The target is a carboxypeptidase regulatory-like domain-containing protein from Planctomycetaceae.

Target sequence: MLPRNLIYLSLSFFLILSTGCGSADRVQGLEIKGSVTLEGEPLPSGAITLIPEGPGTSVGTTITDGTYLIDSSGGALAGEYRVEIDSSQSTGKKIKSSVGETLEEEFKNIIPEKYNRKSILKVIITQDGDHVHDFELASKP

Starting nanobody, numbered sequentially along its chain: QLQLVESGGGLVQAGGSMRLSCAASRNVFAFVMGWHRQAPGKQRELVAKIINDVTNYADSVKGRFTISRDNTKNTVYLQMNSLKVEDTAVYYCAARYPNEEDDYWGQGTQVTVSS

Structure prediction before any mutation:
């Protein structure tokens, strides 16, 4: 009786096993979710970004109706993160366009710098820790 | 720090289509995102830009090119249809944070349209 192991080895060499293994460009991480308020009101739209303090890749998602969910496919690895929150809104003004139109709609970020470009917000993500992080923002610097 | 990486360029026949991608190292929801191009011997010119869902196009590409974004992938696209030889250029992704003067630039991707 020939051993079955030789038959399996022959089949493995055909590479009929697709090299299209589902390896993503990103390692799956931890799901992170929570709420965002500005002056006590749910932030209607925006973005949240977790920027690692050490090596690693930033993760993030949109904020909709005051909530966000970074699912495991785009989730954070354990570590320390600086958090940036942004919300660009129309000002209602028109400004000079650079692409051949004379006027275009103006947008500005309504989130203070201490929560965006110069954010003081931090979170620590642990394998066993709380995966819910809420942010209560004030509109004044 | 924001890093931008373009991809999708290459050789295409006139009348063809091509889609460029610009991957950002973080979400860029708050940024004005744009595509610029520089043809040989010419100055860099703005081709298209987007902030939120509001888009603007240079007259030379209007109706042929479409800028879009996928905020869940931190990626901005330029769909280029009905390509002409004069669209041959290095295409750059650019980002500007509102209220600030500094721009972020990708390395560029070559688009060559042959007749």
């Amino acid at each position: 009786m020939l051993p079955r192991n030789l038959i399996y080895l022959s089949l493995s060499f055909f590479l009929i096993l697709s090299t299209g293994c589902g390896s993503a460009d990103r390692v799956q991480g931890l799901e992170i979710k929570g709420s965002v308020t500005l002056e006590g009101e749910p932030l209607p739209s925006g973005a949240i970004t977790l920027i690692p303090e050490g090596p690693g890749t930033s993760v993030g998602t949109t904020i909709t109706d005051g909530t966000y969910l970074i699912d495991s496919s785009g989730g954070a690895l354990a570590g320390e993160y600086r958090v940036e929150i942004d919300s660009s809104q129309s000002t209602g003004k028109k400004i000079k366009s650079s692409v051949g139109e004379t006027l275009e709609e103006e947008f500005k970020n309504i989130i203070p710098e201490k929560y965006n470009r110069k954010s003081i917000l931090k979170v620590i993500i642990t394998q066993d820790g709380d995966h819910v992080h809420d942010f209560e923002l004030a509109s004044k610097p | 720090q924001l890093q931008l990486v373009e991809s999708g360029g290459g050789l295409v026949q006139a009348g063809g289509s091509m889609r460029l991608s610009c991957a950002a190292s973080r979400n860029v929801f708050a940024f004005v995102m744009g595509w610029h191009r520089q043809a040989p011997g010419k100055q860099r010119e703005l081709v298209a830009k987007i902030i939120n869902d509001v888009t603007n196009y240079a007259d030379s590409v209007k109706g042929r090119f479409t800028i879009s974004r996928d905020n869940t992938k931190n990626t901005v696209y330029l769909q280029m249809n009905s390509l002409k030889v004069e669209d041959t250029a290095v295409y750059y992704c650019a980002a500007r944070y509102p209220n600030e003067e500094d721009d972020y630039w990708g390395q560029g991707t070559q688009v060559t349209v042959s007749s």

All structures here are computed, and their effects on binding are predicted rather than measured.

The first trial puts leucine in place of the nanobody's Ile51 and aspartate in place of Asn52. Both original residues rest against target Phe107, and Asn52 also hydrogen-bonds to the backbone of target Ser88. The prediction is essentially unchanged, so the starting sequence remains the working design. Leu51 keeps the Phe107 contact, while Asp52 only grazes target Ser45. New contacts elsewhere, with target Ser98 and Glu104, may offset the lost bond.

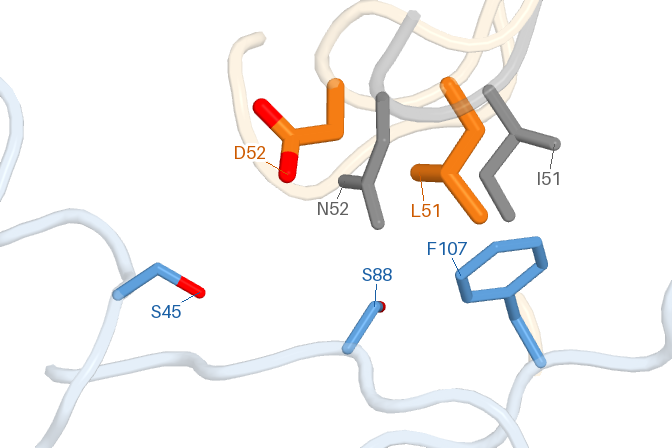
Leucine in place of Ile51 and aspartate in place of Asn52, with old side chains gray, new ones orange and target Ser45, Ser88 and Phe107 blue. Each close-up shows one of several predicted models, with close polar atoms joined by dashes; only those that persist from model to model count as bonds in the text.

Next comes leucine in place of Asn99, a CDR3 residue that just brushes target Lys108. The result is about level, and the mutation is not kept. Leu99 lies against target Glu106 and Lys108, but hydrophobic contact with these charged residues seems to add little.

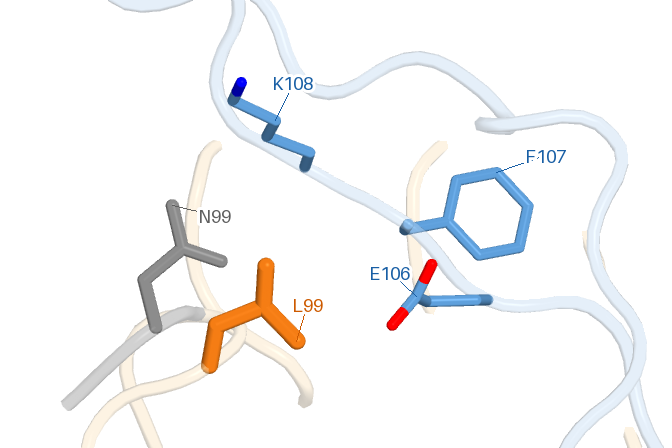
Leucine in place of Asn99, beside target Glu106, Phe107 and Lys108.

The third trial pairs tyrosine in place of Ala30, which sits against target Asp86, with arginine in place of Lys49, which forms a salt bridge with target Glu104. The pair comes out behind in the prediction and is dropped. The model cannot place this nanobody reliably, so no contacts are available to explain the loss.

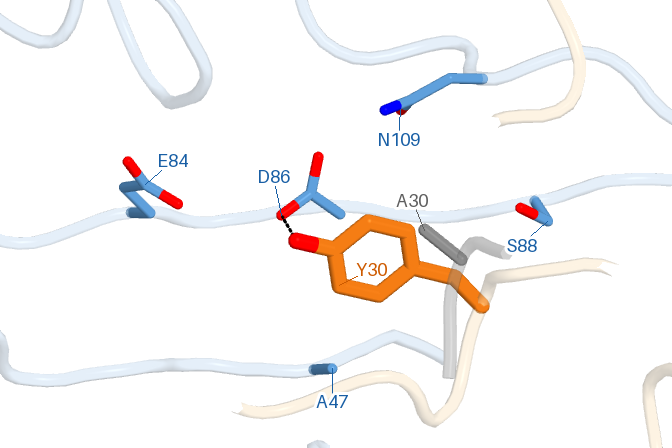
Tyrosine in place of Ala30, with target Glu84, Asp86 and Ser88.

Glycine in place of Ala30 removes the methyl group next to target Asp86. By the model, binding is about as likely as before, and alanine stays. Gly30 only skims target Asp86 and Ser88, while binder Ile51 and Asn99 gain contacts. The methyl group appears dispensable.

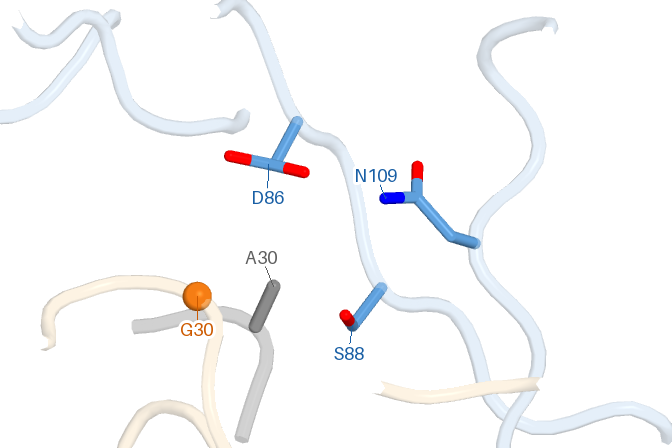
Glycine in place of Ala30, near target Asp86, Ser88 and Asn109.

Serine in place of Ala30 adds a hydroxyl at the same contact with target Asp86. This variant is more likely to bind, by the model, and becomes the working design. Ser30 hydrogen-bonds to Asp86, and binder Lys49 gains a hydrogen bond to target Ser98. A small hydroxyl probably gives the carboxylate a partner without demanding much room.

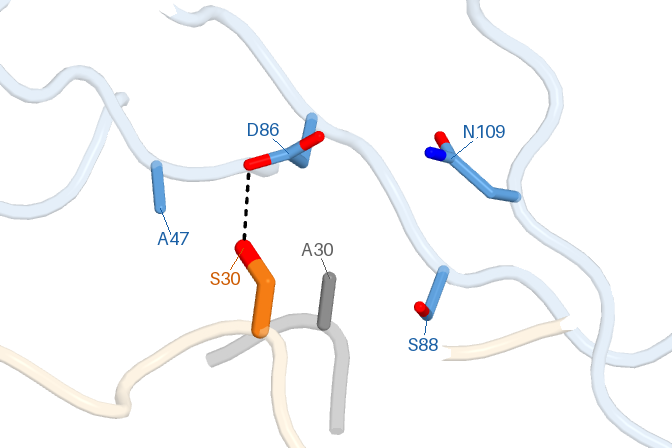
Serine in place of Ala30, with target Ala47, Asp86 and Ser88.

The sixth trial introduces tyrosine in place of Phe29 and isoleucine in place of Val32. Phe29 covers target Ala47, Gly60, Thr61 and Thr62, whereas Val32 has no stable contact. The variant comes out behind the serine design in the prediction. Tyr29 loses Ala47, Ile32 hardly reaches target Phe107, and the nanobody shifts, taking its framework Leu46 off target Ser98 and Val99. That lost packing may matter, though neither mutation can be blamed alone.

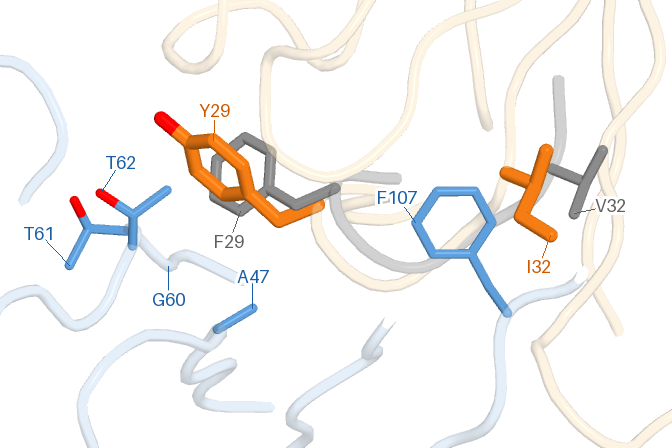
Tyrosine in place of Phe29 and isoleucine in place of Val32, with target Ala47, Thr62 and Phe107.

Lysine in place of Arg26 is then combined with asparagine in place of Ser30, the partner of target Asp86. Arg26 hydrogen-bonds to target Thr49 and forms a salt bridge with Glu84. The model makes this design far less likely to bind. In a shifted pose, Asn30 bonds to Thr49, Glu84 and Asp86, but Lys26 holds nothing steadily. Lysine may be unable to reproduce the bonding of arginine's broad guanidinium group.

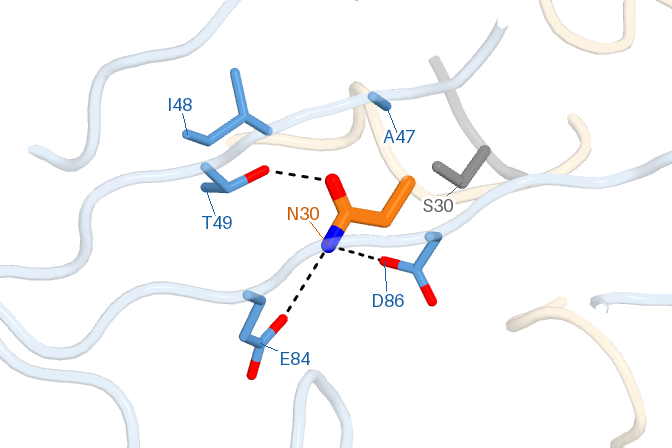
Asparagine in place of Ser30, with target Thr49, Glu84 and Asp86.

The eighth trial has glutamine in place of Ile51 and phenylalanine in place of Asn99, residues that touch target Phe107 and Asn109 respectively. It falls behind in the prediction. Gln51 still meets Phe107, and Phe99 leans on target Lys108, while packing on target Gly60 and Asn116 is lost. A polar amide may suit the aromatic ring less well than isoleucine, but the two effects are not separated.

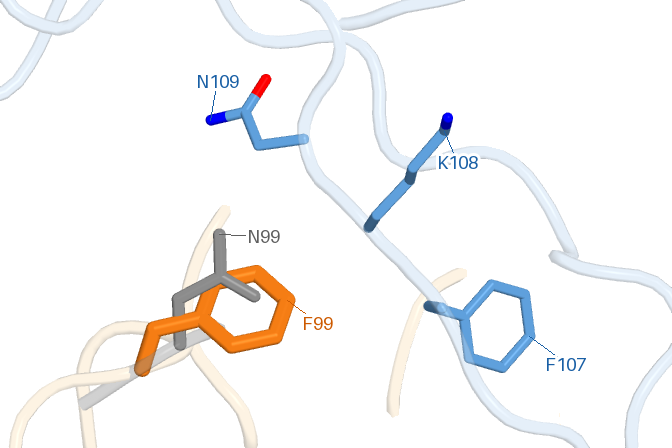
Phenylalanine in place of Asn99, with target Phe107, Lys108 and Asn109.

Threonine in place of Phe29 comes next, with phenylalanine in place of Lys49. The old ring spans target Ala47 and Gly60 through Thr62, and the lysine bonds to target Ser98 and Glu104. Binding is less likely, by the model. The nanobody docks differently, with neither new residue in steady contact, plausibly because an aromatic contact and a salt bridge disappear together.

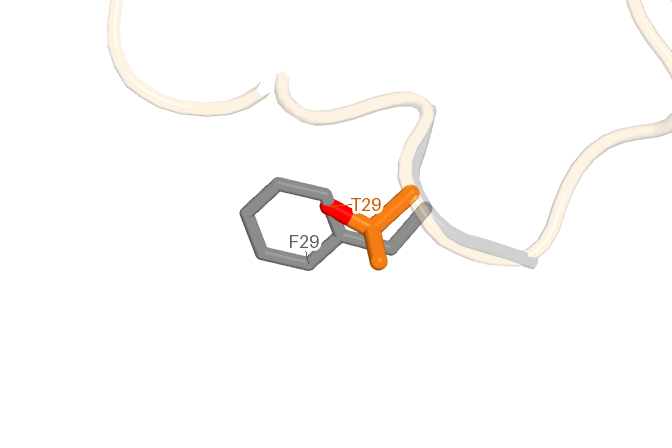
Threonine in place of Phe29, with the old binder laid onto the new pose.

The tenth trial puts isoleucine in place of Ser30, which bonds to target Asp86, and aspartate in place of Glu100, which lies along target Arg117 in a salt bridge. In the prediction, the pair comes out behind. Ile30 presses on target Asp86, Ser87 and Ser88 without the hydrogen bond, and the shorter Asp100 keeps the salt bridge but loses the packing. Either loss could account for the result.

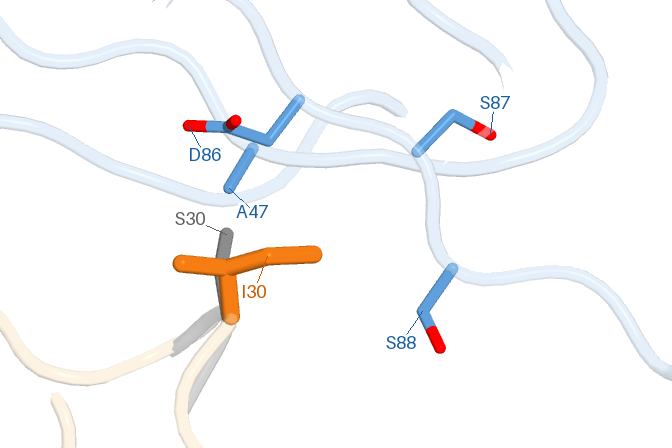
Isoleucine in place of Ser30, with target Asp86, Ser87 and Ser88.

Asparagine in place of Ser30 is now tried alone, changing the group that bonds to target Asp86. The variant is less likely to bind, by the model. Asn30 bonds to both target Glu84 and Asp86, yet binder Asn27, Phe29 and Tyr97 lose contacts with target Thr49, Gly60 and Asn116 respectively. The larger amide seems to gain its extra partner at the expense of the surrounding fit.

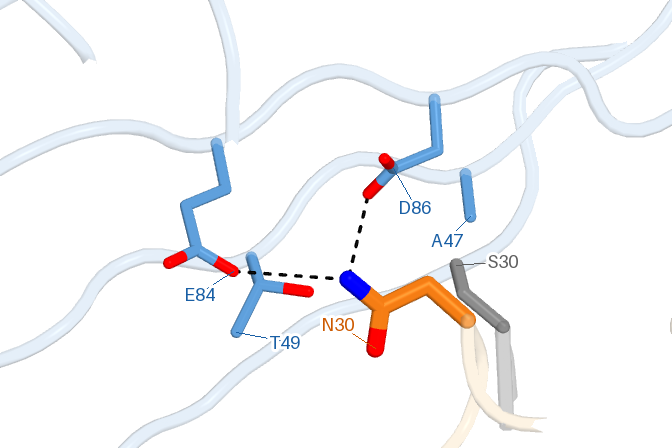
Asparagine in place of Ser30, near target Ala47, Glu84 and Asp86.

The twelfth trial combines leucine in place of Phe31, which has no lasting target contact, with aspartate in place of Asn99, which rests on target Asn109. It comes out behind in the prediction. Neither new residue engages the target, and the pose shifts, rearranging the CDR1 contacts. Phe31 may support that loop, or the lost Asn109 contact may matter.

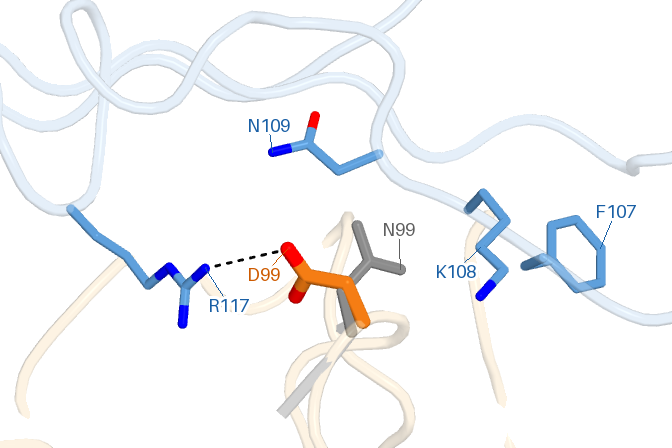
Aspartate in place of Asn99, with target Lys108, Asn109 and Arg117.

Asparagine in place of Pro98 alters another residue lying against target Asn109. By the model, this single mutation makes binding far less likely. Asn98 keeps that contact and adds a hydrogen bond to target Ser88, so its own contacts do not explain the drop. Proline may hold CDR3 in a useful shape, and without it binder Glu100 comes near the like-charged target Glu113.

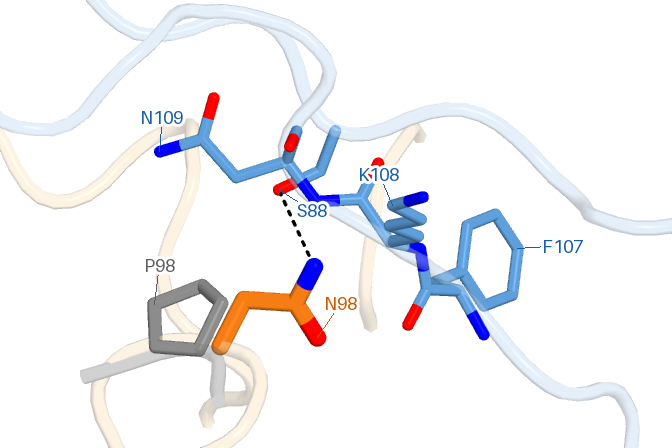
Asparagine in place of Pro98, with target Ser88, Phe107 and Asn109.

The fourteenth trial has asparagine in place of Ser30 and glycine in place of Asn52. The old residues hydrogen-bond to target Asp86 and the target Ser88 backbone respectively. This design lands far behind in the prediction. Asn30 again bonds to target Glu84 and Asp86, Gly52 makes no steady contact, and the pose shifts. The drop exceeds that of Asn30 alone, suggesting that the Asn52 side chain helps in this setting.

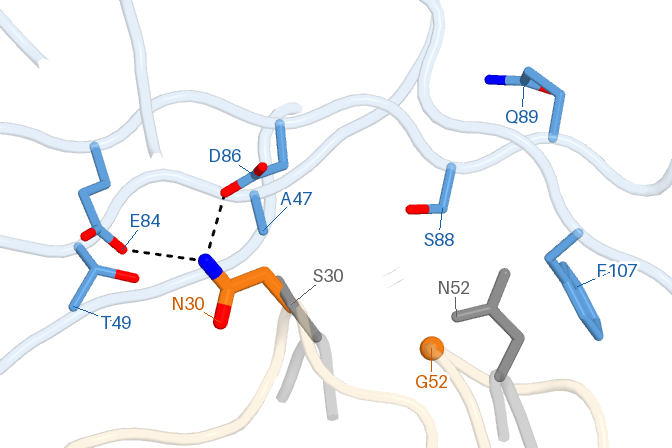
Asparagine in place of Ser30 and glycine in place of Asn52, with target Glu84, Asp86 and Ser88.

Leucine in place of Asn52, the partner of the target Ser88 backbone, is next joined by serine in place of Tyr97. The tyrosine hydrogen-bonds to target Asp86 and lies against it, Asn116 and Arg117. The model finds the pair far less likely to bind. The nanobody takes a different pose, with Leu52 grazing target Ala47 and Ser97 out of steady contact. Serine probably lacks tyrosine's reach, although the loss of Asn52 may contribute.

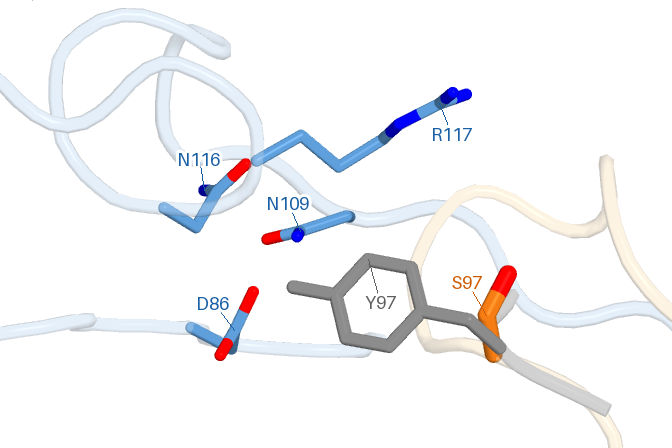
Serine in place of Tyr97, with target Asp86, Asn116 and Arg117.

The sixteenth trial, still built on the Ser30 design, puts threonine in place of Val28 and tyrosine in place of Phe29. Val28 has no stable contact, while Phe29 covers target Ala47 and Gly60 through Thr62. The pair comes out far ahead in the prediction and joins the working design. Thr28 has no steady partner and Tyr29 touches only Thr62, so these contacts do not explain the gain.

The likelier cause is a shift in pose, which gives binder Arg26 a second salt bridge, to target Asp86, and lets binder Ser30 bond to that residue's backbone too. Tyr29 also appeared in the variant with Ile32 that fell behind, and Thr28 is untested alone, so the credit belongs to the pair.

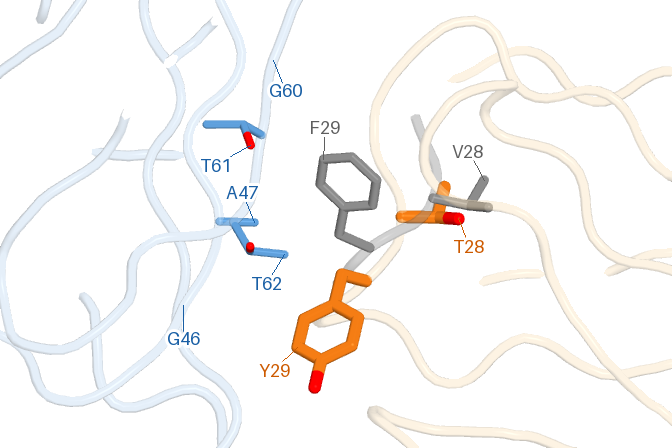
Threonine in place of Val28 and tyrosine in place of Phe29, with target Ala47, Gly60 and Thr62.

Valine in place of Ser30 follows, together with tyrosine in place of Asp103. Ser30 now bonds to the side chain and backbone of target Asp86 and, through its own backbone, to target Ser88, while Asp103 has no steady partner. Binding becomes far less likely, by the model. Val30 merely rests on Asp86, Tyr103 stays unengaged, and binder Tyr97 loses its hold on Asp86. Stripping hydrogen bonds from that aspartate is the probable cost.

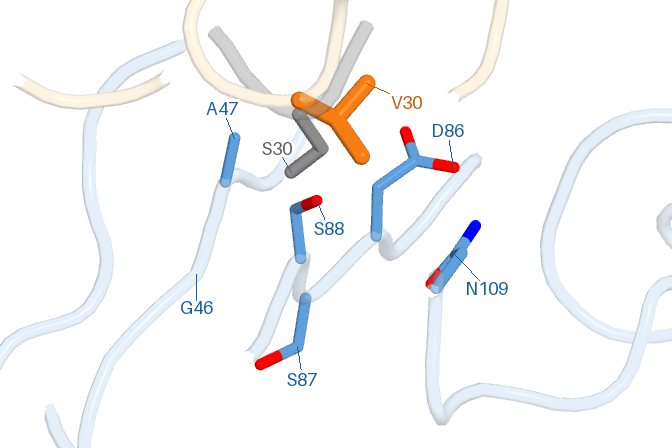
Valine in place of Ser30, with target Asp86, Ser87 and Ser88.

Aspartate in place of Ser30 changes the same link to target Asp86 and Ser88. It comes out far behind in the prediction and is not kept. The nanobody docks differently and Asp30 has no stable contact, consistent with repulsion from target Asp86 and Glu84.

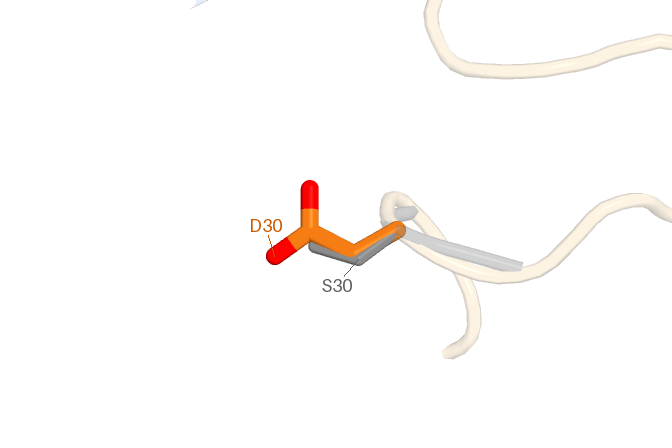
Aspartate in place of Ser30, with the old binder laid onto the new pose.

The best design overall carries threonine in place of Val28, tyrosine in place of Phe29 and serine in place of Ala30. By the model, it is far more likely to bind than the starting nanobody, and its interface is predicted with confidence.

Final sequence: QLQLVESGGGLVQAGGSMRLSCAASRNTYSFVMGWHRQAPGKQRELVAKIINDVTNYADSVKGRFTISRDNTKNTVYLQMNSLKVEDTAVYYCAARYPNEEDDYWGQGTQVTVSS

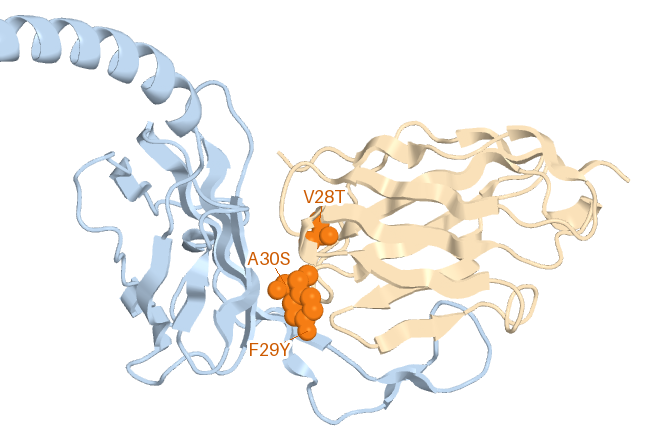
The whole final complex, with the target pale blue, the binder pale orange and the side chains that differ from the start as orange spheres.

The predictions favor a binder that surrounds target Glu84 and Asp86 with positive charge and hydrogen-bond donors. Binder Arg26 bridges both acids, while Ser30 and Tyr97 bond to Asp86. Position 30 has the clearest preference, a small, neutral hydroxyl. Alanine and glycine are tolerated, but asparagine and aspartate fall behind, as does every combination with a bulky or branched residue there. Next to it, Thr28 and Tyr29 are favored together, apparently for how they seat CDR1.

Around this center, the modelled interface sets hydrophobic binder Ile51, Val54 and Pro98 against target Phe107, and binder Leu46 against target Ser98 and Val99. Binder Lys49 and Glu100 supply opposite charges to target Glu104 and Arg117. The predictions favor keeping Pro98 and, on the weaker evidence of paired mutations, Arg26, Lys49 and the aromatic rings at 29 and 97. They discourage negative charge facing Asp86, and added contacts that disturb the fit of neighboring residues.